Nanobody variants against a bacterial copper-zinc superoxide dismutase

The target was the bacterial superoxide dismutase [Cu-Zn] 2: MKKLSGVLAGSLLLISASFSQDLKAHAELINTEGEVIGKAELIETNSGVLIKLNAKGLPPNAELAFHIHERGECKPPTFKSAKGHFNPYGKKHGLLNPEGPHAGDMPNIYTDDKGNVRVQVLNPFVTLKKGEKNSLFKEGGTALVIHSGPDDYKSDPAGNAGKRIACGVIR

The starting binder was a nanobody (VHH) of 117 residues: EVQLVESGGGLVQPGGSLTLSCAASGFTFSDADMAWYRQAPGKKRELVAYIEDDGDTYYMKSVKGRFTISRDNAKNSVYLQMNSLRAEDTAVYYCAAYNEKIDVKYWGQGTLVTVSS

Predicted structure:
Amino acid sequence: MKKLSGVLAGSLLLISASFSQDLKAHAELINTEGEVIGKAELIETNSGVLIKLNAKGLPPNAELAFHIHERGECKPPTFKSAKGHFNPYGKKHGLLNPEGPHAGDMPNIYTDDKGNVRVQVLNPFVTLKKGEKNSLFKEGGTALVIHSGPDDYKSDPAGNAGKRIACGVIR
Amino acid sequence: EVQLVESGGGLVQPGGSLTLSCAASGFTFSDADMAWYRQAPGKKRELVAYIEDDGDTYYMKSVKGRFTISRDNAKNSVYLQMNSLRAEDTAVYYCAAYNEKIDVKYWGQGTLVTVSS
């Protein structure tokens, strides 16, 4: 077959597409005093970003909101530097809000009687791929924030979650 | 143009009290978070107390229950009431203002507090 030589060029293009599947990020979480209290690993999947959080020194026996914020800055004690929730699509807050959610919205986390948490959360609304509207590596970066109270899953803009008690820049 | 002027520092015995004041000008005070920092000889500057524009407060562990930060937006002033003073509270105390919108922090010149018998 005299035309097999033309097909070889097409095979080279398929090889380059596979490198985007192995994206990871991490975050080092600090409390309102600036002390390191935990870490998160973020892993790109076909279904969103898997976030593995391990933290300590939180309020014990508590339900706490856990969100992605739209600016990668964690300045204690207030963490106002992280700005609002990551919301690239301009939706309302709340996993149970019919006009939501924010891309940064995630389920509440629960601490044990020592104030520790180990949790894994799939966020299907975000990506680690650069150049996407919902990318966690956008200009200005993003951060993980733990709040002092639970997200009610409904109330715009923040679910009545209370003050920010831990923050980690995603990098 | 921004000015933060601290006053109220001095020499005090252990167990005594002092009130620090900071008069602010050159910015919209009611929009700013305010703070007191301190720096002891040979140590890094550390946050002592912080007050948000909405009045919520934060304290370092070693001063909680002994120190009280407050603000008076009508007088553009922030205060630090220091009670039950200890030798380890000896430091230069700095007033700071933080404008979150432009991510700028302003510092005063400091006032010395010495706790000594």

The site combined the target's Lys80, in a helix, with loop residues including Glu33, Pro77, Thr78, Lys83 and Lys163. The nanobody met it with its binding loops, CDR1, CDR2 and CDR3, while its framework residues Leu47 and Lys61 rested against the target's Pro77 and Glu33, respectively. Residues are numbered sequentially along each chain, not by an antibody scheme. Every structure and every shift in binding described here was computed, and none was measured. Each mutant was made from the best design so far, called the parent, and compared with it.

The first change was D33S in CDR1, where the binder's Asp33 formed a salt bridge with the target's Lys80. Predicted binding was reduced. The mutant could not be placed reliably on the target, so there were no new contacts to examine. Serine can form hydrogen bonds but has no charge, and the likely cost was the loss of a carboxylate facing the positive lysine.

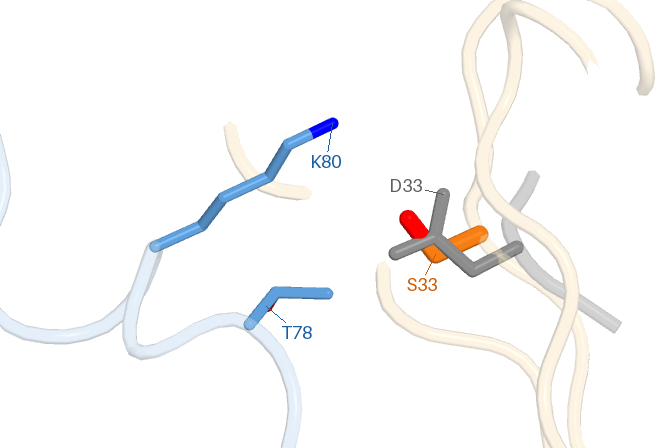
D33S near the target's Thr78 and Lys80, with the old side chain in gray, the new one in orange and target residues in blue. Each close-up shows one of several predicted models, with close polar atoms joined by dashes; the description keeps to bonds found in a majority of the models.

E52S shortened the binder's Glu52, a CDR2 residue that lay against the target's Thr78 and formed salt bridges with Lys80 and Lys163. The calculation disfavored it and left the binding geometry uncertain. A serine presumably had neither the reach nor the charge to link those lysines.

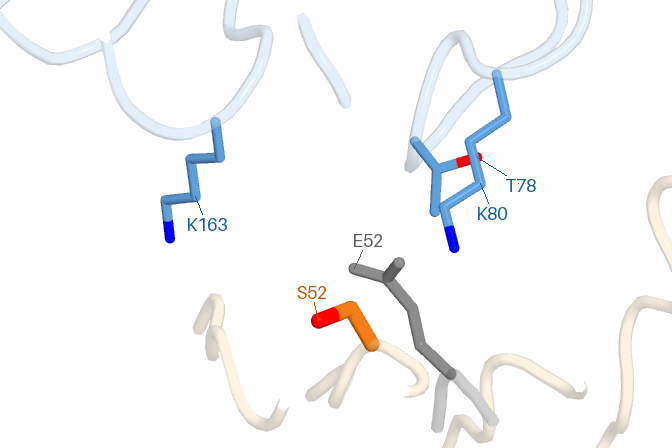
E52S with the target's Thr78, Lys80 and Lys163.

E52H put a larger polar side chain in place of the same glutamate, between the target's Thr78, Lys80 and Lys163. This too was a predicted loss, with no dependable model of the complex. Histidine is mostly uncharged near neutral pH, which suggested that bulk and polarity could not stand in for the acid.

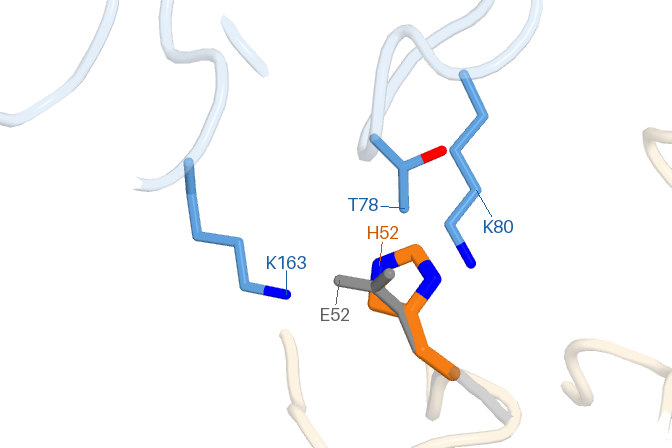
E52H laid onto the parent's pose, beside the target's Thr78, Lys80 and Lys163.

Y50F removed the hydroxyl from the binder's Tyr50, a CDR2 residue packed against the target's Pro77 and Thr78. The change was expected to hurt, and no clear bound arrangement emerged. Phenylalanine keeps the ring, so the packing contacts alone did not explain the result. The hydroxyl may have supplied useful reach or polarity.

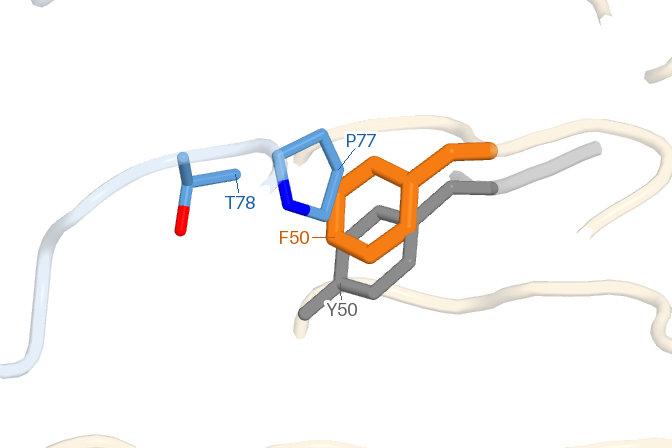
Y50F beside the target's Pro77 and Thr78.

With Y50T, the same ring over the target's Pro77 and Thr78 gave way to a short, branched side chain bearing a hydroxyl. Predicted binding was reduced, and the nanobody's position was unresolved. Aromatic faces often sit well against proline rings, and threonine probably offered too little surface for that role.

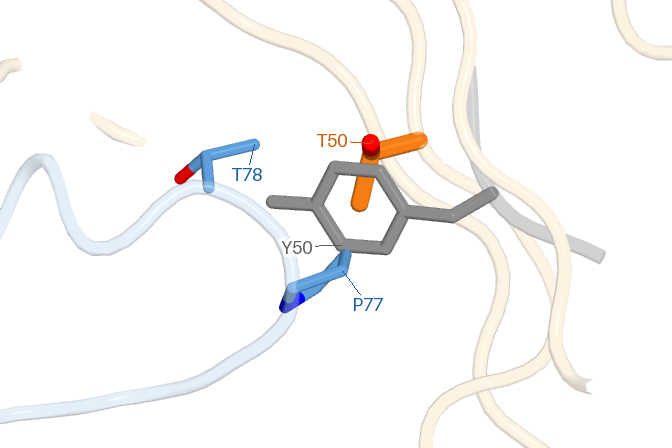
Y50T with the target's Pro77 and Thr78.

The binder's Tyr58, also in CDR2, touched the target's Pro77 and Thr78 as well, and Y58R replaced it with arginine. The result was a predicted loss, without a trustworthy set of new contacts. The change removed an aromatic ring and brought positive charge toward a lysine-rich surface, and either could have been responsible.

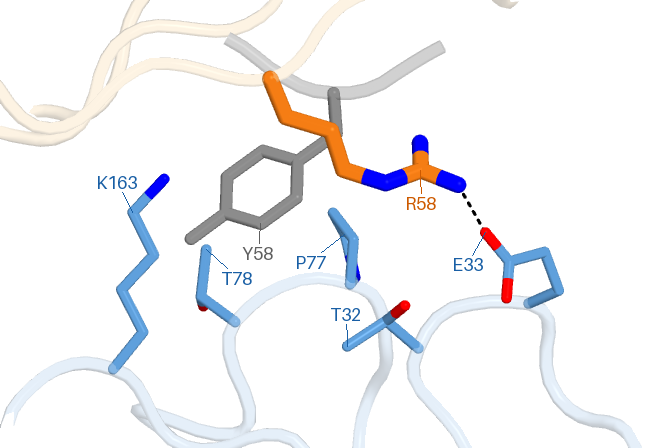
Y58R among the target's Thr32, Glu33, Pro77, Thr78 and Lys163.

D53E added one methylene group to the binder's Asp53, a CDR2 residue salt-bridged to the target's Lys80. Predicted binding was improved, and this mutant became the parent. Glu53 made the same salt bridge, so no new partner accounted for the gain. The longer side chain may have reached the lysine with less strain.

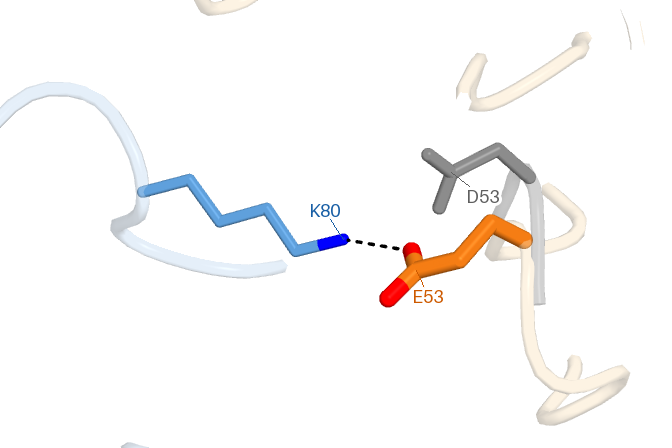
D53E next to the target's Lys80.

Y50H and E52D were then made together in CDR2. In the parent, Tyr50 lay on the target's Pro77 and Thr78, while Glu52 pressed against Thr78 and Lys163 and paired its charge with Lys80 and Lys163. The combination was disfavored by the calculation, which gave no reliable placement. Histidine is smaller than tyrosine and aspartate is shorter than glutamate, so both may have fallen short of their partners, but their effects could not be separated.

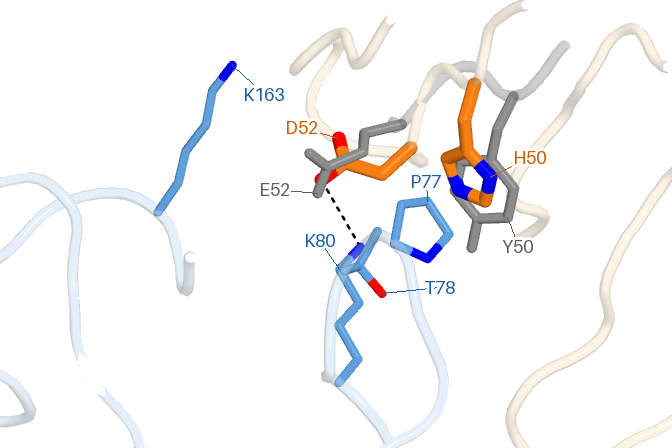
Y50H and E52D with the target's Pro77, Thr78, Lys80 and Lys163.

Another mutant paired E52D with D54W. It shortened the binder's glutamate between the target's Lys80 and Lys163, and put tryptophan in place of Asp54, another CDR2 salt-bridge partner of Lys163. A large predicted loss followed, and the bound orientation was uncertain. Disturbing neighboring acids around one lysine was a plausible cause, although the bulk of tryptophan could also have mattered.

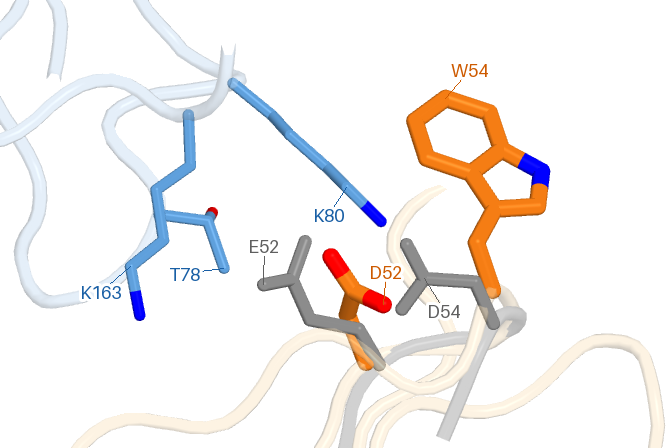
E52D and D54W near the target's Thr78, Lys80 and Lys163.

Y50Q exchanged the binder's ring on the target's Pro77 and Thr78 for a flexible amide. Predicted binding was sharply reduced, with no well-defined complex. Taken with the phenylalanine and threonine mutants, this suggested that neither a bare ring nor a polar group was enough at position 50.

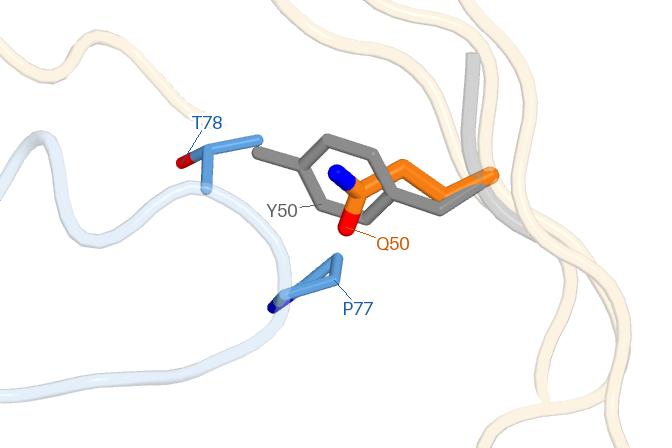
Y50Q laid onto the parent's pose, with the target's Pro77 and Thr78.

D54W was next combined with Y98T. The binder's Asp54 had its salt bridge to the target's Lys163, whereas Tyr98, in CDR3, only grazed the target's Ser81 and Lys83. The calculation strongly disfavored this mutant and could not settle where it sat. Both mutants containing D54W had fared very poorly, which cast suspicion on the loss of that acid, but D54W was never tested alone.

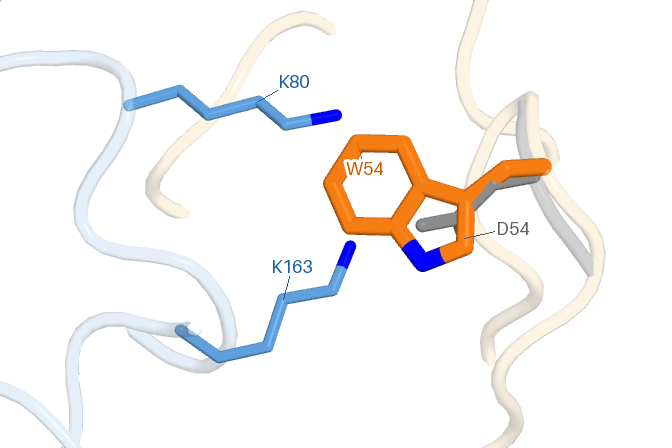
D54W, from the mutant also carrying Y98T, laid onto the parent's pose near the target's Lys80 and Lys163.

E52W placed an indole ring where the binder's Glu52 had touched the target's Thr78 and bridged Lys80 and Lys163. It was expected to hurt greatly, and its contacts could not be assigned with confidence. Like serine and histidine, tryptophan removed the negative charge between the lysines, and it may have crowded them too.

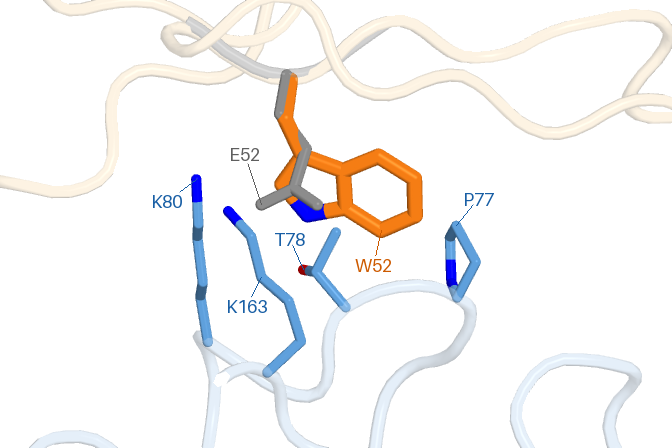
E52W laid onto the parent's pose, among the target's Pro77, Thr78, Lys80 and Lys163.

Y58G removed the side chain of the binder's Tyr58, which in this parent lay against the target's Thr32, Pro77 and Thr78. The predicted loss was large, and no convincing bound structure was obtained. As with arginine, the aromatic packing surface was gone, and glycine may also have loosened the backbone.

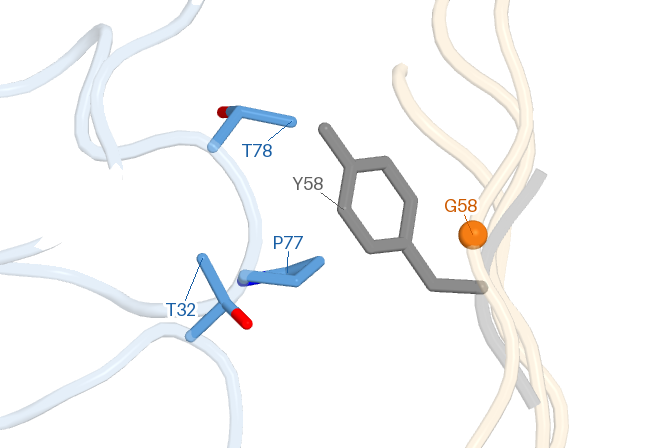
Y58G beside the target's Thr32, Pro77 and Thr78.

Y50F was tried again, now in the parent carrying D53E, where Tyr50 still rested on the target's Pro77 and Thr78. This time predicted binding was greatly reduced, and the placement was again unreliable. A loss in both backgrounds strengthened the inference that a plain phenyl ring lacked the size or polarity this position needed.

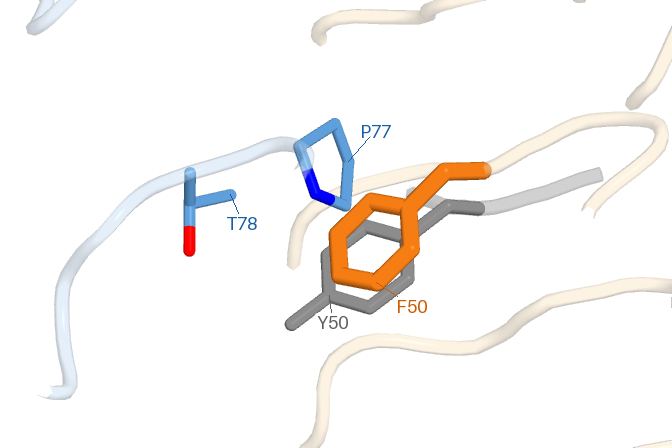
Y50F in the D53E background, with the target's Pro77 and Thr78.

E100F changed CDR3, where the binder's Glu100 leaned on the target's Lys80 and made a backbone hydrogen bond with Lys83. It gave a predicted gain and was carried forward with D53E. Phe100 kept both interactions. Nearby, the binder's Asp103 gained a salt bridge with the target's Lys83 and no longer sat close to the like charge of the target's Glu73. Glu100 had made no salt bridge, so its charge was perhaps dispensable. A ring may have suited the hydrocarbon stem of Lys80 better, and the new surroundings of Asp103 may have contributed.

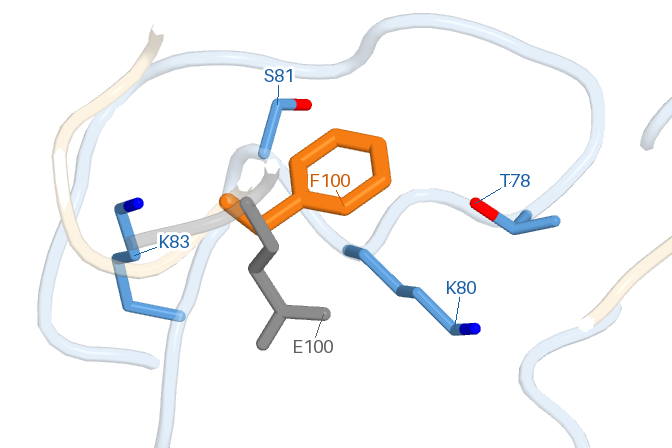
E100F with the target's Thr78, Lys80, Ser81 and Lys83.

Y50W and Y98E were introduced together. The binder's Tyr50 covered the target's Pro77 and Thr78, while its Tyr98 had no consistent contact in this parent. The pair was favored by the calculation, and both changes were kept. Trp50 lay against the same proline and threonine, Glu98 just brushed the target's Lys75, and Phe100 gained contact with the target's Ser81. Tryptophan offers a broad aromatic face with a polar NH, which could explain why it was accommodated where smaller replacements were not. Glu98, however, added negative charge near a positive surface, so neither change could be credited alone.

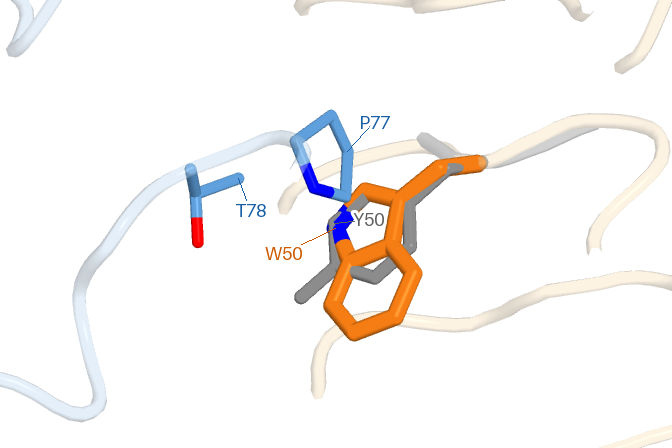
Y50W, from the mutant also carrying Y98E, beside the target's Pro77 and Thr78.

The best design overall carried Y50W, D53E, Y98E and E100F, and its predicted binding was greatly improved over the start. Its sequence was: EVQLVESGGGLVQPGGSLTLSCAASGFTFSDADMAWYRQAPGKKRELVAWIEEDGDTYYMKSVKGRFTISRDNAKNSVYLQMNSLRAEDTAVYYCAAENFKIDVKYWGQGTLVTVSS

Its interface was modelled with confidence. Around the central contacts, the binder's Asp103 formed salt bridges with the target's Arg71 and Lys83, and the binder's Lys61 paired with the target's Glu35.

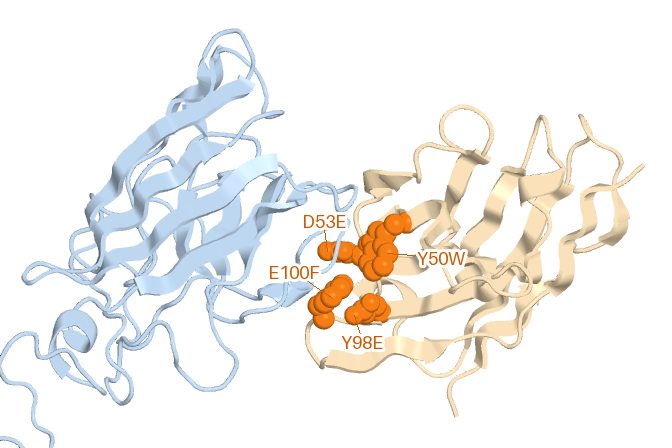
The whole final complex, with the target in pale blue, the binder in pale orange and the side chains that differ from the start as orange spheres.

Against this target, the predictions favored a binder that surrounded Lys80 and Lys163 with acids. The binder's Asp33 and Glu53 faced Lys80, Asp54 and Asp56 faced Lys163, and Glu52 spanned both lysines. Glutamate was preferred to aspartate at position 53, while Asp56 was never varied. The target's Pro77 and Thr78 were best covered by large aromatics with a polar group: tyrosine at binder position 58, and tyrosine or tryptophan at 50, the latter tested only alongside Glu98. In CDR3, phenylalanine was favored at position 100, where the side chain packed against a lysine without a salt bridge. The predictions argued against neutralizing positions 33 or 52, putting a smaller side chain at 50, even phenylalanine, or giving up the ring at 58. Shortening Glu52 and placing tryptophan at 54 also looked unfavorable, though that evidence came only from combined changes.